# An antibody Fv against the DUF427 domain-containing protein of Algihabitans albus

Target sequence: MAETKQKPRIDVVDLSETLEVLFNGEIITRSSRAKVLFEGSLPARYYVPASDVRLELLRPTATKTHCPWKGEANYFSIEVGGKVAEDAVWSYRNPIPEMTKIAGLLSFYPERVDKLHLV

Starting Fv, numbered sequentially along its heavy (H:) and light (L:) chains, with target residues left unprefixed: VH: QVQLQQSGPGLVKPSQTLSLTCGISGDSISSRKAQWNWLRQSPSRGLEWLGRTFNIKGWGNDYAVSMKSRITINPDTSRNQFSLQLNSVTPEDTAVYYCARRPLLLWIPDDPGGAVWGRGTLVTVSS VL: QSVLTQPPSASGTPGQRVTISCSGSSSNFGADDVNWYQQVPGKPPKLLIYYAGRRQSGVSDRFSGSKSGTSASLAISGLQSEDEADYYCEADDRDTNSDVFGGGTKLTVL

A model of the two together, with the target as the first chain:
């Protein structure tokens, strides 16, 4: 099973590009203040300040997940014009101490939105 | 177009070091958009990821748990290439070895170099 | 052994639809980052599907992918003789910080 666990190297760096996320014809975020998190071999994840996100389009859900290296994540769906991207957004409100750099930032699943790209 | 050119000997004696290099054209090895991987394939073990090198906050490596006592992957920025060294080989290390470029930032449809593999190098470990 | 489980073989006739399964675990399938590769004999693997269901540029829309829980599936519709190949699933395993592959499925077109 877990023959040997191997803690991933995690790097969080400032993204120089602008991150844009689109869903059902709306720009959910267009942020020049994104951080990118690299976690071992996992896909890179982009985190943006909540103030750069159209929060009125987000709906908190009861979904929670736990990462031993980051803490507990809370989830949001995106709702635009009657369409819903379920649990497409997450945030670590109170991450473990090593991950305070991403506390309260929002991140998006690329496959659950219409477009996630760097501009 | 990103292309990868592998080189290195196809025959290595047991207990010696397997050494391969992978040259990169059409991209920079220092790009933060890409990671540079070694993999191998054999009938008995299938496809195995061996490790990677990448440049985020300086150069770093990730290695497969089973390999990390014997493996080294090094970038060579002046030659735009990266190497694999696998120490103390046995006949079980006989495989086709691949180098591969994979995205580091995003898997996107418009990245022409997003998933590029070398042609492979058969390395036989035998007396 | 393979961390991801695939059937060792699959078959179909031209024009039909074939599905190849891949079973993982919560340590590797939690983030919808399953990839699918096609490998023709004598050639390196070629990426077909990334992020579980997105097609790589230049890949026919006859190929599609999906994921539910710890199971992923590659579907090939309108089966053609050139689809005869080995197919591999791949994911990142967060417990071992490694890429992991399925054992591969040999698809035969009858």
């Amino acid at each position: 099973m877990a023959e040997t666990k191997q803690k991933p190297r995690i790097d969080v760096v400032d993204l120089s590009e602008t991150l844009e996320v689109l869903f059902n014809g709306e720009i959910i975020t267009r942020s020049s203040r994104a951080k990118v998190l690299f976690e071992g071999s996992l896909p890179a994840r982009y985190y943006v300040p909540a103030s750069d996100v159209r929060l009125e389009l987000l709906r908190p859900t009861a979904t929670k997940t736990h990462c031993p290296w980051k803490g507990e994540a809370n989830y949001f769906s995106i709702e635009v014009g009657g369409k819903v991207a379920e649990d497409a957004v997450w945030s670590y409100r109170n991450p473990i101490p090593e991950m305070t750099k991403i506390a309260g930032l929002l991140s998006f699943y690329p496959e659950r939105v219409d477009k996630l790209h760097l501009v | 177009q990103v292309q990868l050119q592998q080189s290195g000997p196809g025959l290595v004696k047991p207990s010696q070091t397997l050494s391969l290099t992978c040259g990169i054209s059409g991209d920079s090895i220092s790009s933060r958009k890409a990671q540079w991987n070694w993999l191998r394939q054999s009938p008995s073990r299938g496809l195995e990821w061996l490790g990677r090198t990448f440049n985020i906050k300086g150069w770093g490596n990730d290695y497969a748990v089973s390999m990390k006592s014997r493996i080294t992957i090094n970038p060579d920025t002046s030659r735009n290439q990266f190497s694999l060294q696998l120490n103390s080989v046995t006949p079980e290390d006989t495989a086709v070895y691949y180098c591969a470029r994979r995205p580091l930032l995003l898997w996107i449809p418009d990245d022409p170099g997003g998933a590029v593999w070398g042609r492979g190098t058969l390395v036989t470990v035998s007396s | 052994q393979s961390v991801l489980t695939q059937p060792p073989s699959a078959s179909g006739t031209p024009g039909q639809r074939v599905t190849i399964s891949c079973s993982g675990s919560s340590s590797n399938f939690g983030a919808d980052d399953v990839n699918w590769y096609q490998q023709v004999p004598g050639k390196p693997p070629k990426l077909l599907i990334y992020y579980a269901g997105r097609r790589q540029s230049g890949v026919s829309d006859r190929f599609s992918g999906s994921k539910s829980g710890t199971s992923a599936s590659l579907a090939i519709s309108g089966l053609q003789s050139e689809d005869e190949a080995d197919y591999y699933c791949e994911a990142d395993d967060r417990d071992t910080n490694s890429d992991v592959f399925g054992g591969g499925t040999k698809l035969t077109v009858l």

All structures and binding changes here are computed predictions, not measurements.

## CDR-L2 and the target's Pro110 helix

For binding to the target, L:Arg54Glu is predicted to be detrimental. The arginine hydrogen-bonds to the backbone of Pro110 and Val113 and rests against Glu111. The mutant has no reliable pose, but glutamate cannot donate those bonds and would probably be repelled by Glu111.

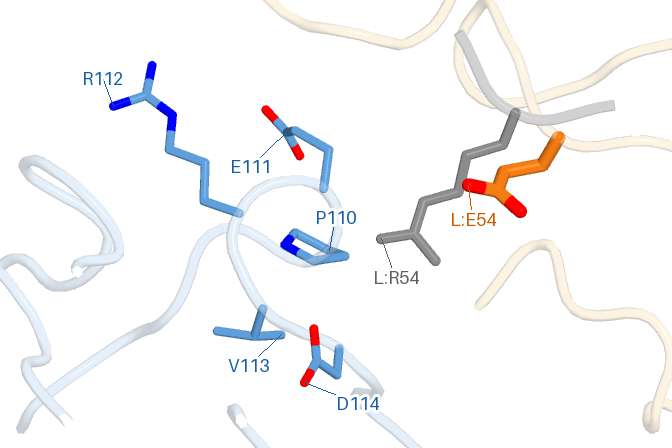
L:Arg54Glu near Pro110, Glu111 and Val113, with the old side chain gray, the new one orange and the target blue. Each close-up shows one of several predicted models, with close polar atoms joined by dashes; the text follows the consensus of the predictions, so the two can differ.

## CDR-H3 on the Phe38 surface, and CDR-L1

The H:Leu105Ser mutant is predicted to bind far more weakly than the best design so far, still the starting Fv. The leucine lies against Phe38, with its backbone bonded to Tyr46. No dependable pose emerges for serine, which is presumably too small and polar to cover this hydrophobic patch.

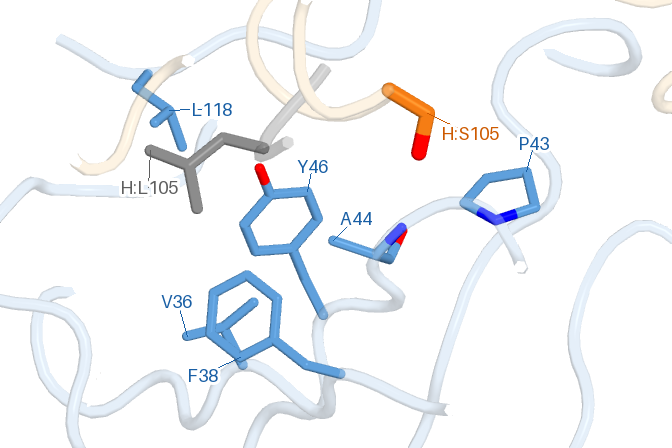
H:Leu105Ser laid onto the earlier design's pose, near Val36, Phe38 and Tyr46.

Our calculations indicate that L:Ala31Arg strongly favors complex formation, and it is carried forward. The alanine only grazes Arg45, whereas arginine reaches the backbone of His66 and hydrogen-bonds to it. H:Gln35 and H:Arg52 also settle against Ser41, and L:Asp32 leaves the like-charged Glu111, although H:Leu105 loses its bond to Tyr46. The gain may reflect this wider reseating as well as the new anchor.

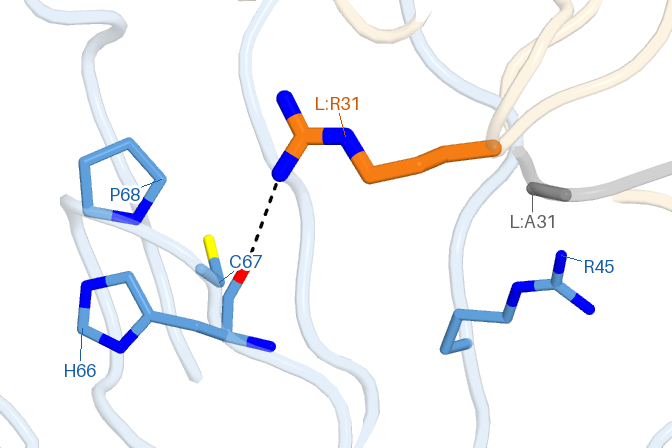
L:Ala31Arg with Arg45, His66, Cys67 and Pro68.

H:Leu105Tyr is predicted to be very detrimental to binding. Leucine now touches Phe38 and Tyr46, and tyrosine extends to Val36 and Leu118 too. However, H:Gln35 and H:Leu104 lose hold of Ser41, suggesting that the larger ring displaces its neighbors.

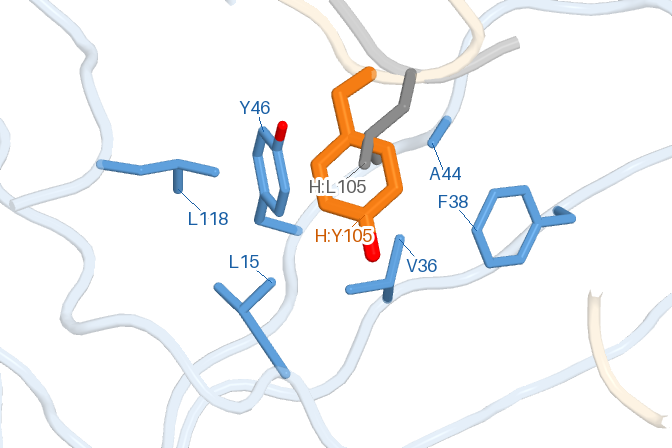
H:Leu105Tyr among Val36, Phe38, Tyr46 and Leu118.

## CDR-L3 and CDR-L1 along the target's N-terminus and Ser41 loop

The L:Asp95Ser mutant is a far weaker predicted binder than the best design so far. Serine keeps the main-chain hydrogen bond with Gln6 but gives up the aspartate's contact with Lys5, and heavy-chain contacts with Phe38 and Ser41 thin out. A negative charge beside that lysine plausibly helps hold the target's N-terminal segment.

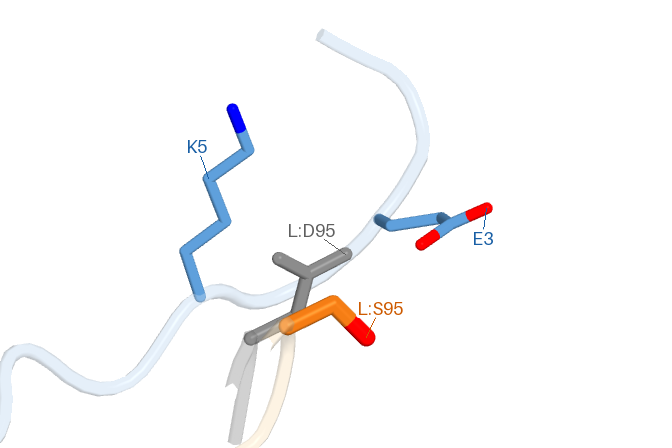
L:Asp95Ser with Glu3 and Lys5.

Our calculations indicate that L:Asp32Tyr is neutral toward complex formation, so the aspartate stays. Both side chains lean on Leu42, and the ring finds no additional partner. Elsewhere, gains at Arg45 and Gln6 come with losses at Ser41.

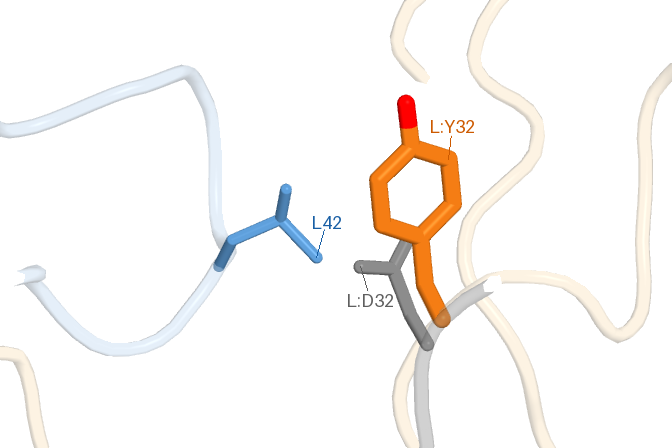
L:Asp32Tyr beside Leu42.

For binding, L:Asn97Ser is predicted to be detrimental. Serine retains the asparagine's contacts with Gln6 and Pro8 and even adds a hydrogen bond to the Gln6 backbone. The cost may lie farther away, where CDR-H2 loses contacts with Arg9 and Asp11 and L:Asp32 returns toward Glu111.

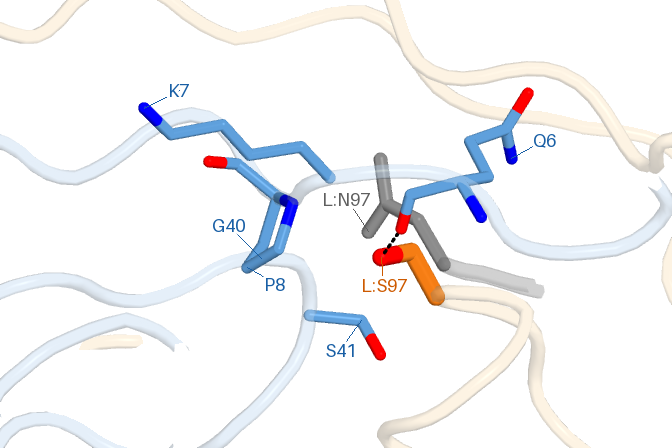
L:Asn97Ser with Gln6, Pro8 and Ser41.

The L:Asp92Trp mutant is about level with the best design so far in predicted binding and is not kept. Aspartate touches Ser41 and Leu42 and hydrogen-bonds to the serine. Tryptophan gives up that bond but spreads onto Gly40, apparently an even trade.

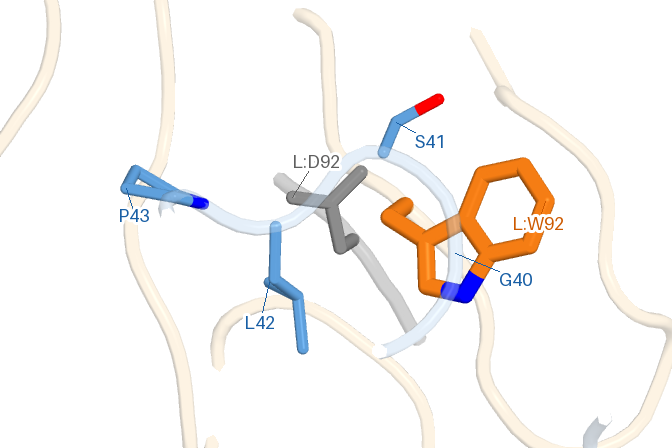
L:Asp92Trp against Gly40, Ser41 and Leu42.

## The margins of CDR-L2 and CDR-H3

Our calculations indicate that L:Gln56Pro disfavors complex formation. Neither residue consistently touches the target, so direct contacts do not explain this. Proline may constrain the loop, since nearby L:Tyr51 shifts from Pro43 to Glu111. H:Leu106 also loses its backbone bond to Tyr46.

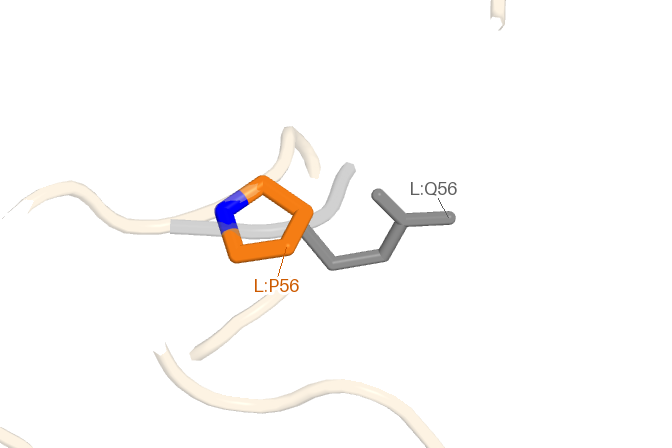
L:Gln56Pro with the old binder laid onto the new pose and no target residue close enough to draw.

H:Pro109Ile is likewise predicted to be detrimental to binding. Proline just brushes Leu118, and isoleucine finds no lasting partner. Hydrogen bonds to Gly40 and Ser41 are reshuffled, so the proline's value may lie in shaping CDR-H3.

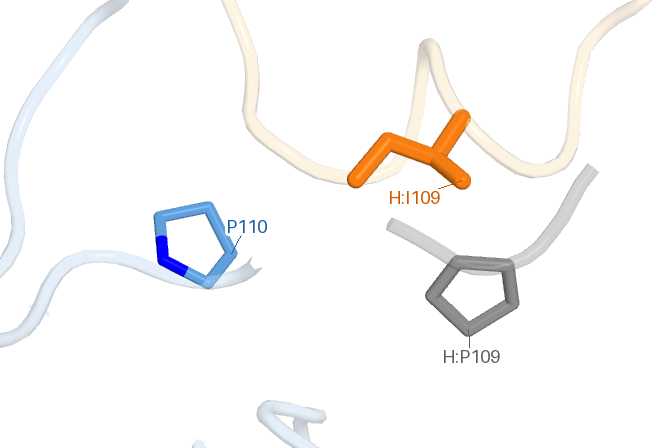
H:Pro109Ile near Pro110, with the old binder laid onto the new pose.

## CDR-L3 beside Lys5 and Pro8

The L:Asp95Gln mutant is expected to bind more weakly than the best design so far. Like serine, glutamine preserves the main-chain bond with Gln6 and loses Lys5. Two uncharged polar replacements of different lengths both falling short strengthens the case that the charge matters.

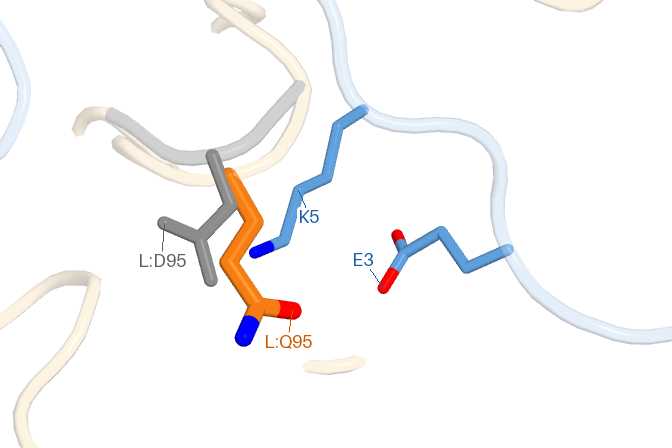
L:Asp95Gln with Glu3 and Lys5.

Our calculations indicate that L:Asn97Tyr is neutral toward complex formation, and it is not adopted. Tyrosine keeps Pro8, exchanges Gln6 for Glu39 and Leu42, and hydrogen-bonds to Glu39 and, through its backbone, to Ser41. Meanwhile H:Gln35 releases Ser41 and H:Arg32 leaves Phe38, which may cancel the benefit.

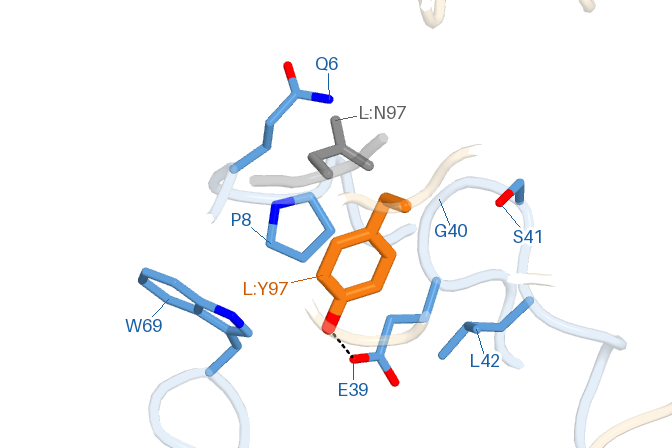
L:Asn97Tyr among Gln6, Pro8, Glu39, Ser41 and Leu42.

## The Phe38–Tyr46 stretch

For binding, H:Leu105Phe is predicted to be detrimental. The ring adds Val36 and Ala44 to the leucine's Phe38 and Tyr46, but H:Gln35 and H:Arg52 exchange their hydrogen-bond partners at Gly40 and Ser41. Taken with serine and tyrosine, this suggests a site that suits a medium-sized aliphatic side chain. Tyrosine's larger penalty may come from its hydroxyl.

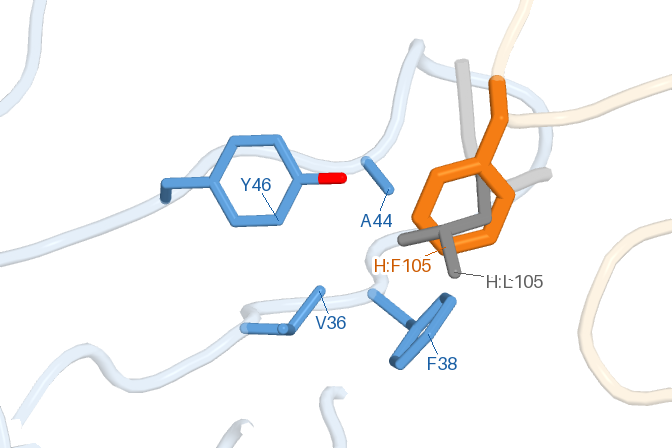
H:Leu105Phe among Val36, Phe38, Ala44 and Tyr46.

The L:Asp33Tyr mutant is a stronger predicted binder than the best design so far and takes its place. Aspartate makes no persistent contact here, while tyrosine lies across Leu42 and Pro43. Covering these nonpolar side chains probably outweighs the contacts that L:Asp92 and H:Leu104 lose with Ser41.

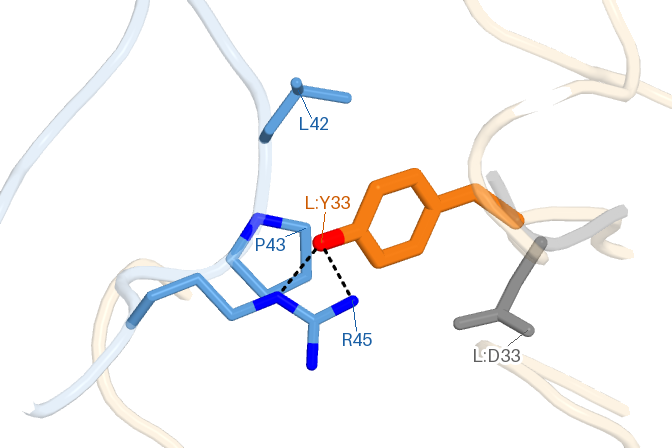
L:Asp33Tyr with Leu42, Pro43 and Arg45.

## CDR-H2 on the Asp11–Val13 strand

Our calculations indicate that H:Lys57Tyr strongly disfavors complex formation. The lysine lies along Asp11 and Val13, with its backbone bonded to Arg9. The mutant cannot be placed reliably, so the cause is uncertain. A flexible, positive side chain may suit Asp11 better than a rigid ring does, despite the like charge of nearby Lys101.

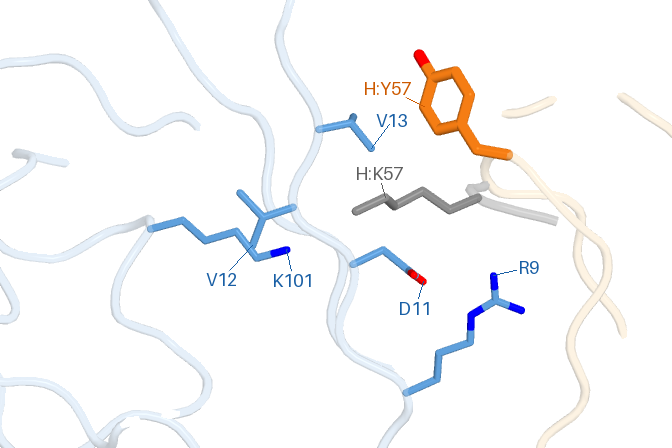
H:Lys57Tyr with Arg9, Asp11, Val13 and Lys101.

## What this target wants from a binder

The best design overall carries L:Ala31Arg/L:Asp33Tyr, has a confidently modelled interface, and is predicted to bind far better than the starting Fv.

Its sequence: VH: QVQLQQSGPGLVKPSQTLSLTCGISGDSISSRKAQWNWLRQSPSRGLEWLGRTFNIKGWGNDYAVSMKSRITINPDTSRNQFSLQLNSVTPEDTAVYYCARRPLLLWIPDDPGGAVWGRGTLVTVSS VL: QSVLTQPPSASGTPGQRVTISCSGSSSNFGRDYVNWYQQVPGKPPKLLIYYAGRRQSGVSDRFSGSKSGTSASLAISGLQSEDEADYYCEADDRDTNSDVFGGGTKLTVL

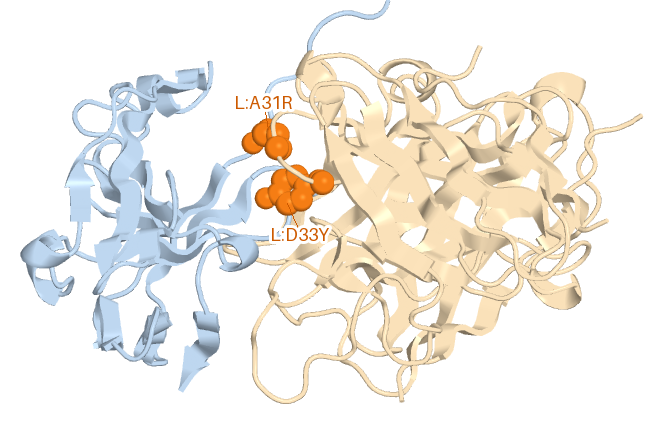
The whole final complex, with the target pale blue, the binder pale orange and the side chains that differ from the start as orange spheres.

The predictions favor a hydrophobic CDR-H3 spread over Phe38, Pro43, Leu116 and Leu118, with leucine at H:105 and proline at H:109. Around it, H:Gln35 and H:Arg52 hydrogen-bond to the Gly40–Ser41 backbone, and an aromatic ring at L:33 covers Leu42 and Pro43.

Toward the edges, they favor lysine at H:57 beside Asp11, aspartate at L:95 beside Lys5, and arginine at L:31 and L:54. Neither arginine keeps a steady contact in the final model, so their exact roles remain uncertain. L:32, L:92 and L:97 accept aromatic rings without a predicted gain.

The swaps to avoid, by these predictions, are serine or an aromatic ring at H:105, charge reversal at L:54, charge removal at H:57 or L:95, serine at L:97, and adding proline at L:56 or removing it at H:109. Extra local contacts are not enough in themselves, especially when the hold on the Ser41 loop loosens.